Engineer: The binder covers a patch of strands and loops on a glycosyl hydrolase from an Ignavibacteria bacterium. The target sequence, possibly just one domain, is MKNFTASILLFISFLTVTNSYSQWTQSSSGINGGNVKCMAAGGSSVYAGTNLYGVYKSTDNGVTWFQTSLNNRTVYSLVVSGSNIYAGTSLYGLYISSNNGDSWIQTSLILR

The starting minibinder, 79 residues long, is HLTEEERDRRQAKRVRKETARRLGVPVRDLVVLVFRDDDGKLQYNATDMESGISYHVEVVGDDDPDADEIEIEIERLEN

Predicted structure:
Amino acid sequence: MKNFTASILLFISFLTVTNSYSQWTQSSSGINGGNVKCMAAGGSSVYAGTNLYGVYKSTDNGVTWFQTSLNNRTVYSLVVSGSNIYAGTSLYGLYISSNNGDSWIQTSLILR
Amino acid sequence: HLTEEERDRRQAKRVRKETARRLGVPVRDLVVLVFRDDDGKLQYNATDMESGISYHVEVVGDDDPDADEIEIEIERLEN
């Protein structure tokens, strides 16, 4: 018999991201998060990068989403590594959170 | 005992439940986005995933964190 513990967590994370992306693209029609550009999962959270409204975070598998303090940028790219989140923005460089999206620091890295 | 973050998550679930009740739809069909307006007040967009219809929802009246019911105003979004 296979050990399903690690496989279940990976499967849940994948399903959470794909399900949350589908739900978001259907539900958000242009107000304060209507255009999702990217998504990433880490730990028990899913993160959505949006056009003009920054990053949203869900801790309940995409049912409710809270806008983070990174709330006024177009976020094209998200990478989650442990408690660190890297958000690439179109005109304002890289933002980093070291606390699961609870706060964000703009860095001097210039994305070209 | 509740942090501000935990209180806000609890409130979002209450908004979801009451919105579903007012609309006559299953709670499981609503997805809620939470954001702050220019005054720092929490605002909510709810989307019914079965119909594809989105709504703006605002909590009105006194904020009693222990009340079983909340009073909300719902406005259908055209986009």
């Amino acid at each position: 018999m296979k050990n399903f513990t690690a496989s279940i967590l990976l499967f849940i994370s994948f399903l959470t991201v794909t399900n949350s992306y589908s739900q978001w693209t259907q539900s958000s029609s242009g107000i304060n998060g209507g255009n999702v550009k990217c998504m990433a999962a880490g730990g028990s959270s899913v993160y959505a990068g949006t056009n003009l409204y920054g990053v949203y975070k869900s801790t309940d598998n995409g049912v409710t989403w809270f806008q983070t303090s990174l709330n006024n940028r177009t976020v094209y790219s998200l990478v989650v590594s442990g408690s660190n989140i890297y958000a690439g923005t179109s005109l304002y460089g890289l933002y980093i959170s070291s606390n699961n999206g609870d706060s964000w620091i703009q860095t001097s890295l210039i994305l070209r | 005992h509740l942090t501000e973050e935990e209180r806000d998550r609890r409130q979002a679930k209450r908004v979801r439940k009451e919105t579903a009740r007012r609309l006559g739809v299953p709670v499981r069909d609503l997805v809620v986005l939470v954001f702050r307006d220019d005054d720092g007040k929490l605002q909510y967009n709810a989307t019914d995933m079965e119909s594809g219809i989105s709504y703006h929802v605002e909590v009105v009246g006194d904020d009693d964190p222990d009340a079983d019911e909340i009073e909300i105003e719902i406005e259908r979004l055209e986009n």

How do they fit together?

Analyst: Every structure and binding outcome here is a computed prediction, with nothing measured. The binder's first strand pairs with the target's backbone at Val63, Trp65 and Gln67. Its first helix lies over target Phe66, and other binder residues reach the loop around target Ile31.

Engineer: Estimate how swapping binder leucine 33 to alanine and asparagine 45 to glutamine affects binding.

Analyst: It likely impairs it severely, and no reliable pose emerges. In the parent sequence, Leu33 rests against target Trp24, Tyr56 and Trp65, while Asn45 hydrogen-bonds to the backbone of target Ile31. Alanine may underfill the aromatic patch, or glutamine may overreach.

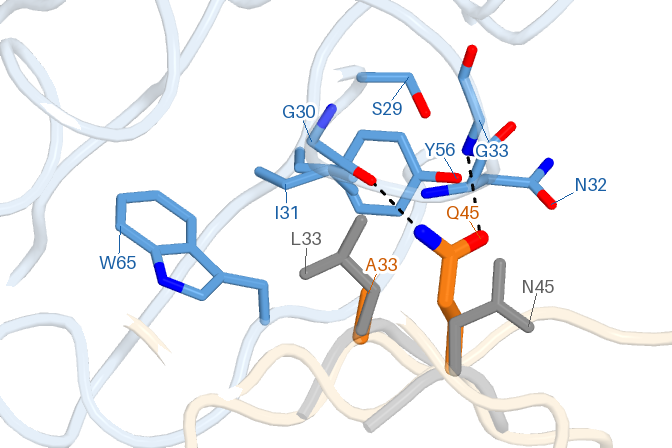
Leucine 33 to alanine and asparagine 45 to glutamine near target Ile31, Tyr56 and Trp65, with old side chains gray, new ones orange and target residues blue. Only one of the repeated predictions is pictured each time, with dashes for its possible hydrogen bonds; a bond that most other predictions lack is treated as absent in the text.

Engineer: Is binding better after asparagine 45 to tyrosine and asparagine 79 to valine?

Analyst: No, it is predicted to be far worse, with no dependable placement. Binder Asn79 has no lasting target contact, so I suspect position 45, where a bulky ring replaces a small hydrogen-bonding amide.

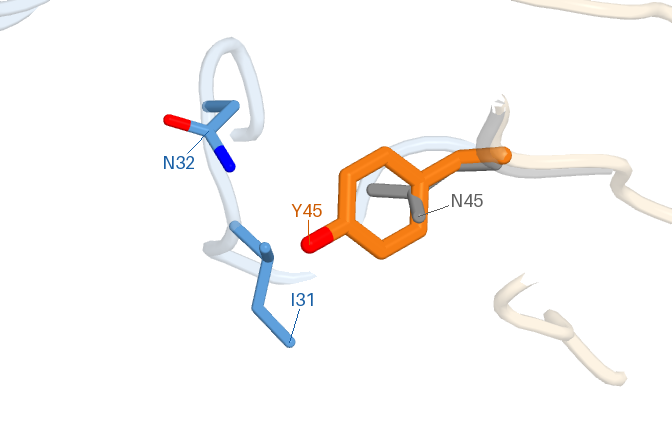
Asparagine 45 to tyrosine, overlaid on the parent's pose, near target Ile31 and Asn32.

Engineer: If the binder carried leucine 30 to phenylalanine and asparagine 79 to glutamine, would it bind more strongly?

Analyst: No, modelled binding weakens. Either residue at binder position 30 only grazes target Val63, and Gln79 brushes target Gln23 and Ser27. The pose shifts, and binder Lys13 leaves target Thr64.

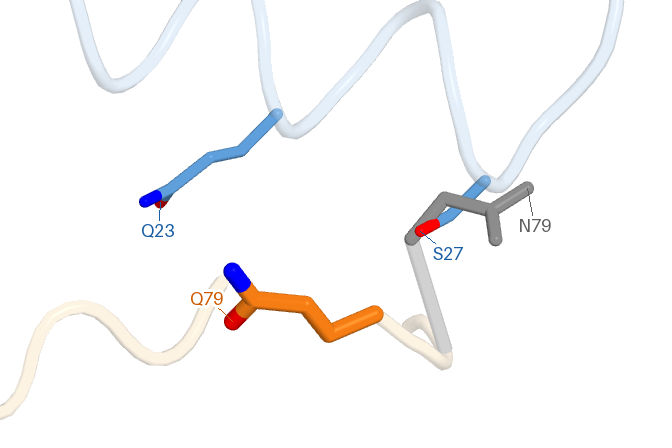
Asparagine 79 to glutamine near target Gln23 and Ser27, with the parent overlaid on the variant's pose.

Engineer: Does the variant with valine 31 to serine and valine 32 to aspartate bind less or more avidly than the parent sequence?

Analyst: Far less avidly, by prediction, and its position is uncertain. Binder Val32 forms backbone hydrogen bonds with target Val63 and Trp65, and its neighbour Val31 makes only light contact. Valine favors strands, so losing both may unsettle the pairing.

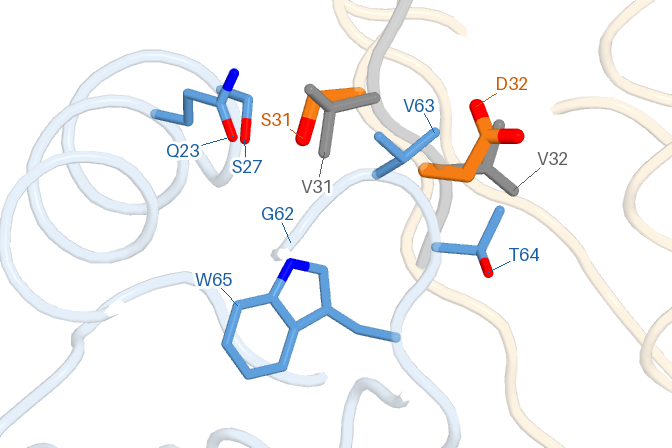
Valine 31 to serine and valine 32 to aspartate, overlaid on the parent's pose, near target Val63 and Trp65.

Engineer: Do alanine 12 to serine and arginine 36 to glutamine leave binding unchanged?

Analyst: No, computed binding drops sharply, and the binder docks differently. Its Ala12 sits against target Phe66 and its Arg36 skims target Gln67, but neither replacement holds a contact. A hydroxyl may suit that phenyl ring poorly.

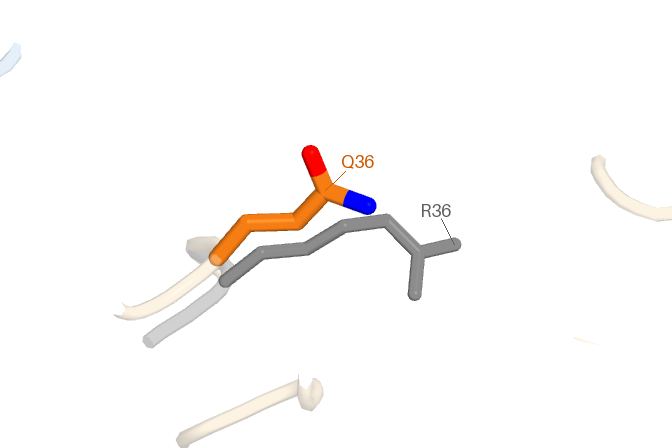
Arginine 36 to glutamine, with the parent overlaid on the variant's pose and no target residue close enough to draw.

Engineer: What is your estimate for serine 54 to asparagine with leucine 77 to histidine?

Analyst: Binding likely suffers badly. Binder Ser54 hydrogen-bonds to the backbone of target Ser27, which asparagine merely brushes, and histidine gives up leucine's hydrophobic contact with target Ile31. Binder Lys13 also loses its salt bridge to target Asp60.

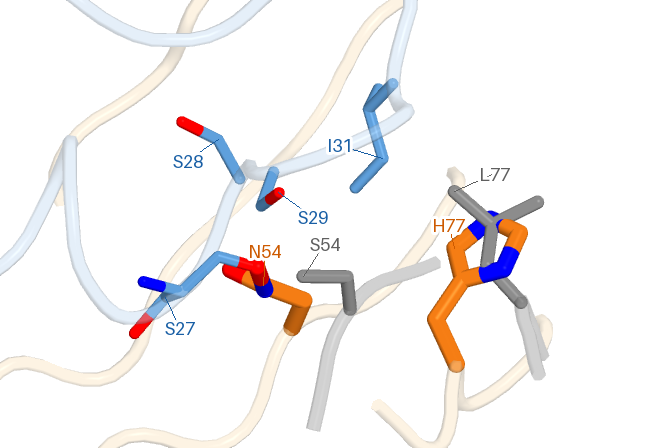
Serine 54 to asparagine and leucine 77 to histidine near target Ser27 and Ile31.

Engineer: Is binding better after aspartate 8 to arginine and asparagine 45 to phenylalanine?

Analyst: No, the prediction is much worse and yields no trustworthy pose. Binder Asp8 lies against target Phe66, where arginine adds length and reverses the charge. Phenylalanine's side chain cannot supply Asn45's hydrogen bond. Either could be responsible.

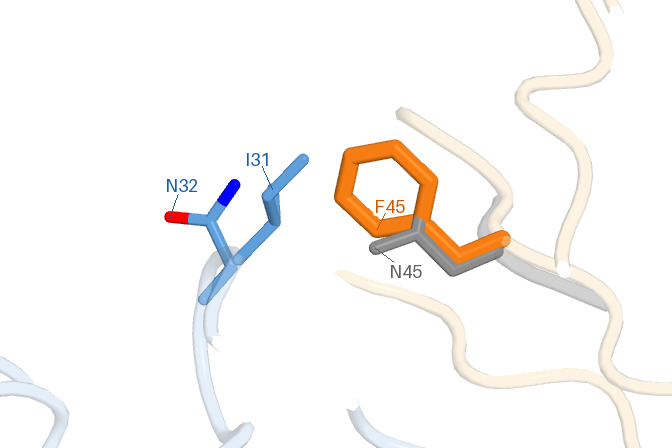
Asparagine 45 to phenylalanine, overlaid on the parent's pose, near target Ile31 and Asn32.

Engineer: Would leucine 33 to valine and arginine 36 to asparagine strengthen binding?

Analyst: No, it is expected to weaken greatly. Binder Val33 keeps leucine's aromatic partners and adds target Ile31, so its contacts alone don't explain this. However, binder Asn36 and Phe35 are both off target Gln67, and the salt bridge from binder Lys13 disappears.

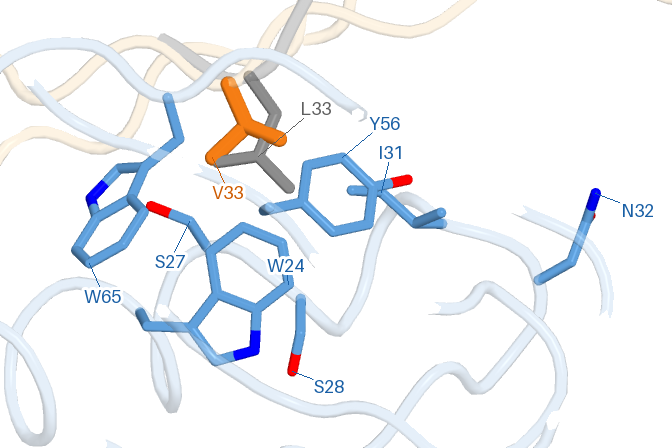
Leucine 33 to valine near target Trp24, Ile31, Tyr56 and Trp65.

Engineer: With leucine 33 to phenylalanine and arginine 36 to alanine, does the variant bind less or more avidly?

Analyst: Far more avidly, by prediction, so this becomes the parent sequence. Binder Phe33 keeps target Tyr56 and Trp65 and trades Trp24 for Gly33, while binder Asn45 now bonds to the backbone of target Asn32. Ala36 grazes target Gln67 just as arginine does. The larger ring plausibly fills the aromatic patch better, though neither swap appears alone.

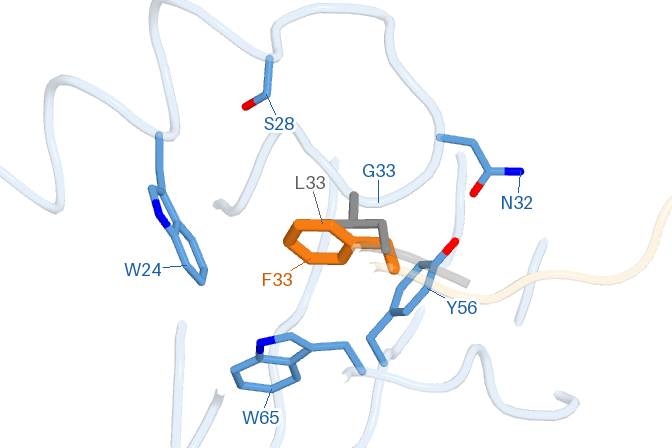
Leucine 33 to phenylalanine near target Trp24, Gly33, Tyr56 and Trp65.

Engineer: Do leucine 30 to methionine and phenylalanine 35 to glutamine leave binding unchanged?

Analyst: No, modelled binding falls steeply. Binder position 30 remains marginal, but Phe35 covers target Asn32 and Gln67, and glutamine keeps only Gln67. The pose shifts and binder Phe33, Asn45 and Leu77 all lose their hold on that loop, suggesting the ring at 35 braces it.

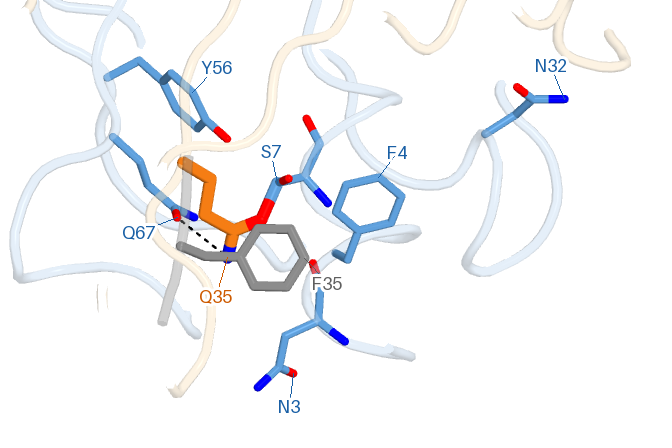
Phenylalanine 35 to glutamine near target Asn32, Tyr56 and Gln67.

Engineer: Estimate the effect of threonine 19 to valine with asparagine 45 to phenylalanine.

Analyst: It likely impairs binding heavily, leaving no credible pose. Binder Thr19 has no stable target contact, which points again to Asn45 and its bond to target Asn32's backbone.

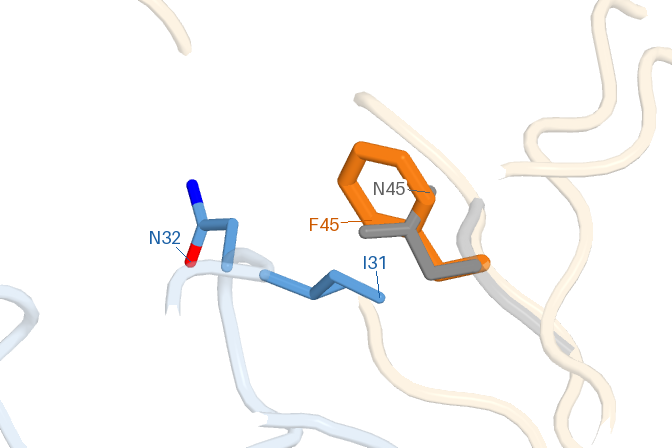
Asparagine 45 to phenylalanine, overlaid on the parent's pose, beside target Ile31 and Asn32.

Engineer: Is binding better after valine 34 to leucine and glutamate 50 to aspartate?

Analyst: No, it is computed to be far worse. Binder Leu34 retains the backbone bonds to target Trp65 and Gln67 and still meets Phe66, while position 50 stays uninvolved. Yet the pose moves and binder Ala12 leaves target Phe66, perhaps crowded out by the longer side chain.

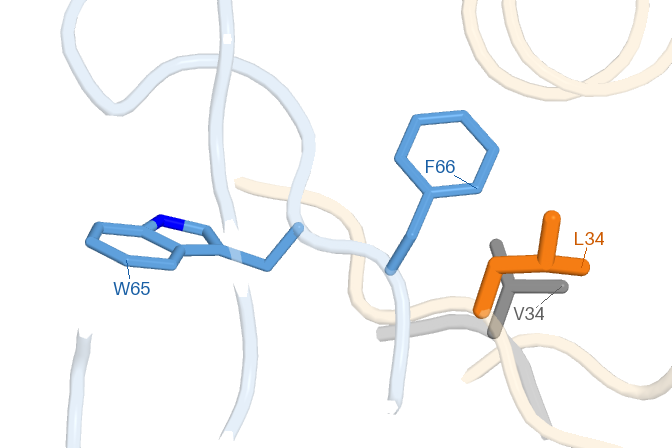
Valine 34 to leucine near target Trp65 and Phe66.

Engineer: If the binder carried arginine 16 to serine and serine 54 to methionine, would binding get stronger?

Analyst: No, the prediction is weaker. Binder Ser54 has no firm contact in this parent sequence, and methionine gains target Trp24, Ser28 and Ile31. But Ser16 loses arginine's contact with target Val63, which may outweigh that gain.

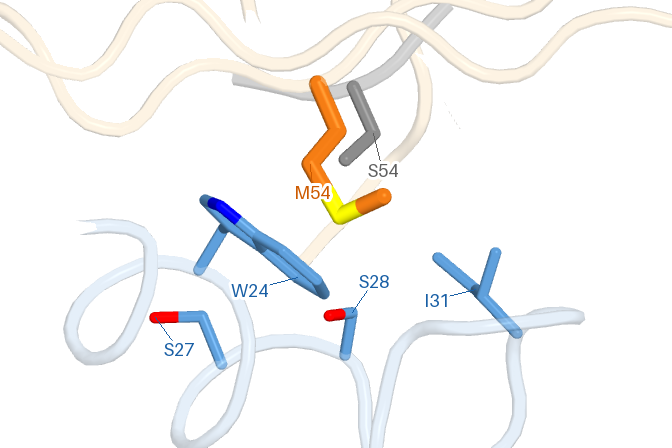
Serine 54 to methionine near target Trp24, Ser28 and Ile31.

Engineer: Does the variant with arginine 9 to histidine and proline 65 to aspartate bind less or more avidly?

Analyst: More avidly in the model, and both swaps join the parent sequence. Binder His9 keeps arginine's contact with target Phe66 and adds a hydrogen bond to target Thr59. Binder Glu5 also no longer sits near the like-charged target Asp102. Binder position 65 has no steady contact either way, so histidine is the likelier contributor.

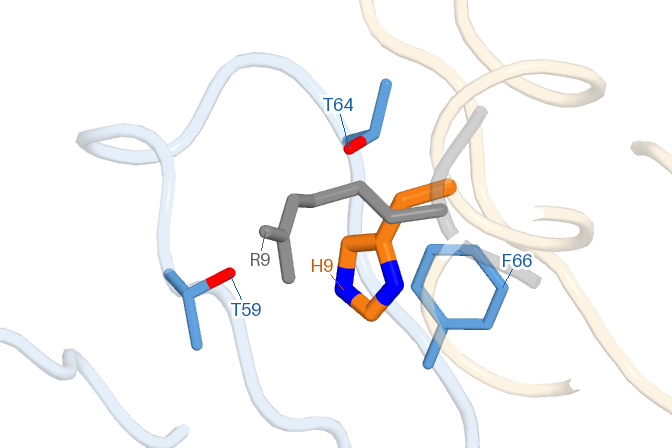
Arginine 9 to histidine near target Thr59, Thr64 and Phe66.

Engineer: Do lysine 13 to methionine and valine 34 to isoleucine leave binding unchanged?

Analyst: No, predicted binding goes down. Uncharged Met13 touches target Val63 but gives up target Thr64 and the Asp60 salt bridge. Binder Ile34 keeps valine's contacts, yet the pose shifts: binder His9 leaves target Phe66 and bonds to Asp60, while binder Asn45 and Leu77 lose their loop contacts.

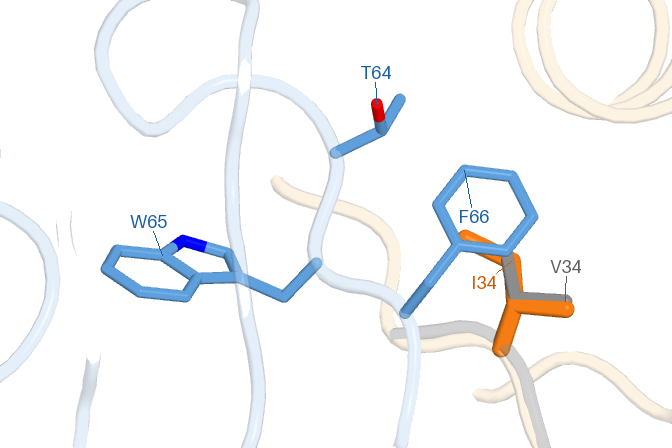
Valine 34 to isoleucine near target Trp65 and Phe66, with the parent overlaid on the variant's pose.

Engineer: How do you expect valine 34 to leucine with phenylalanine 35 to leucine to affect binding?

Analyst: It likely impairs it greatly, with no convincing pose. The swaps may combine crowding at target Phe66 with the loss of a flat ring over target Asn32 and Gln67.

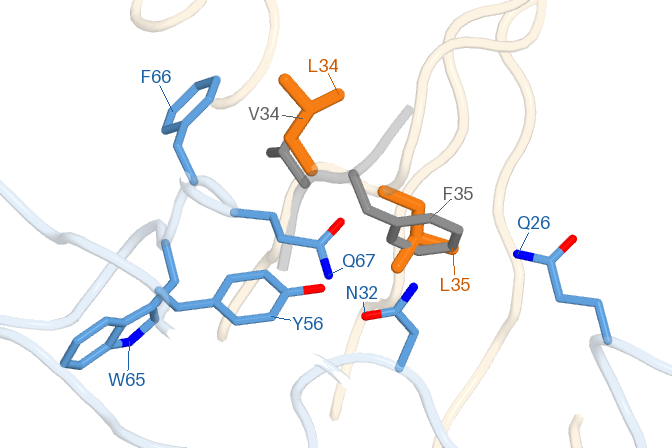
Valine 34 to leucine and phenylalanine 35 to leucine, overlaid on the parent's pose, near target Asn32, Phe66 and Gln67.

Engineer: Is binding better after aspartate 8 to serine and phenylalanine 35 to aspartate?

Analyst: No, it is predicted to be much worse. Binder Ser8 scarcely reaches target Phe66. Binder Asp35 hydrogen-bonds to target Tyr56 and keeps Gln67 but leaves Asn32. Binder Phe33 loses target Gly33, and Asn45's bond moves off the backbone of target Asn32. The new polar contacts apparently cannot make up for these losses.

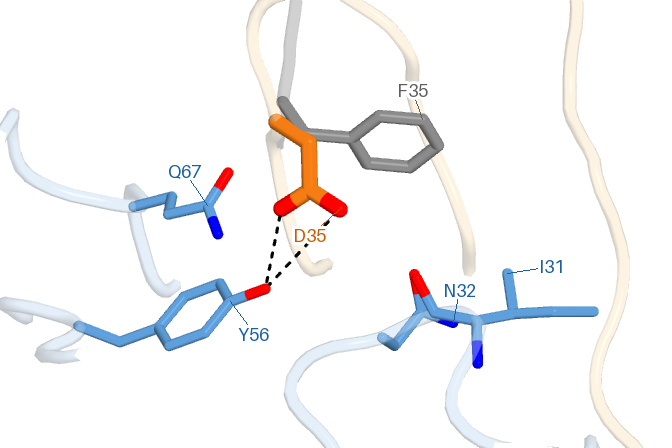
Phenylalanine 35 to aspartate near target Asn32, Tyr56 and Gln67, with the parent overlaid on the variant's pose.

Engineer: Which design comes out best?

Analyst: The one carrying arginine 9 to histidine, leucine 33 to phenylalanine, arginine 36 to alanine and proline 65 to aspartate. It is predicted to bind far better than the start, with a confidently modelled interface. Its sequence is HLTEEERDHRQAKRVRKETARRLGVPVRDLVVFVFADDDGKLQYNATDMESGISYHVEVVGDDDDDADEIEIEIERLEN

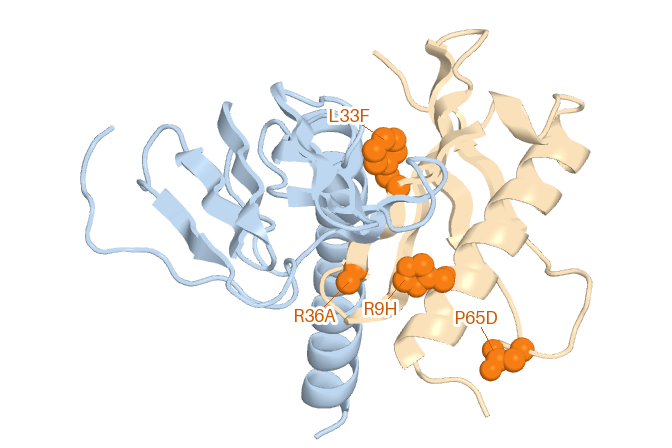
The whole final complex, with the target pale blue, the binder pale orange and side chains that differ from the start as orange spheres.

Engineer: What does this target want from a binder?

Analyst: The predictions favor a strand paired to the target's edge through binder Val32 and Val34. Beside them, an aromatic ring at 33 meets target Tyr56 and Trp65, and another at 35 covers target Asn32 and Gln67. Binder Asn45 offers a compact amide to the loop backbone, and Leu77 a hydrophobic partner for target Ile31.

On the binder's helix, they favor Asp8, His9 and a small Ala12 around target Phe66, with the histidine bonding to target Thr59. Lys13 supplies a positive charge for target Asp60, and Arg16 the reach to target Val63.

Since the swaps come in pairs, individual effects remain inferences. Still, the predictions argue against smaller residues at binder position 33, larger ones at 34 or 45, polar ones at 31 and 32, and giving up the ring at 35.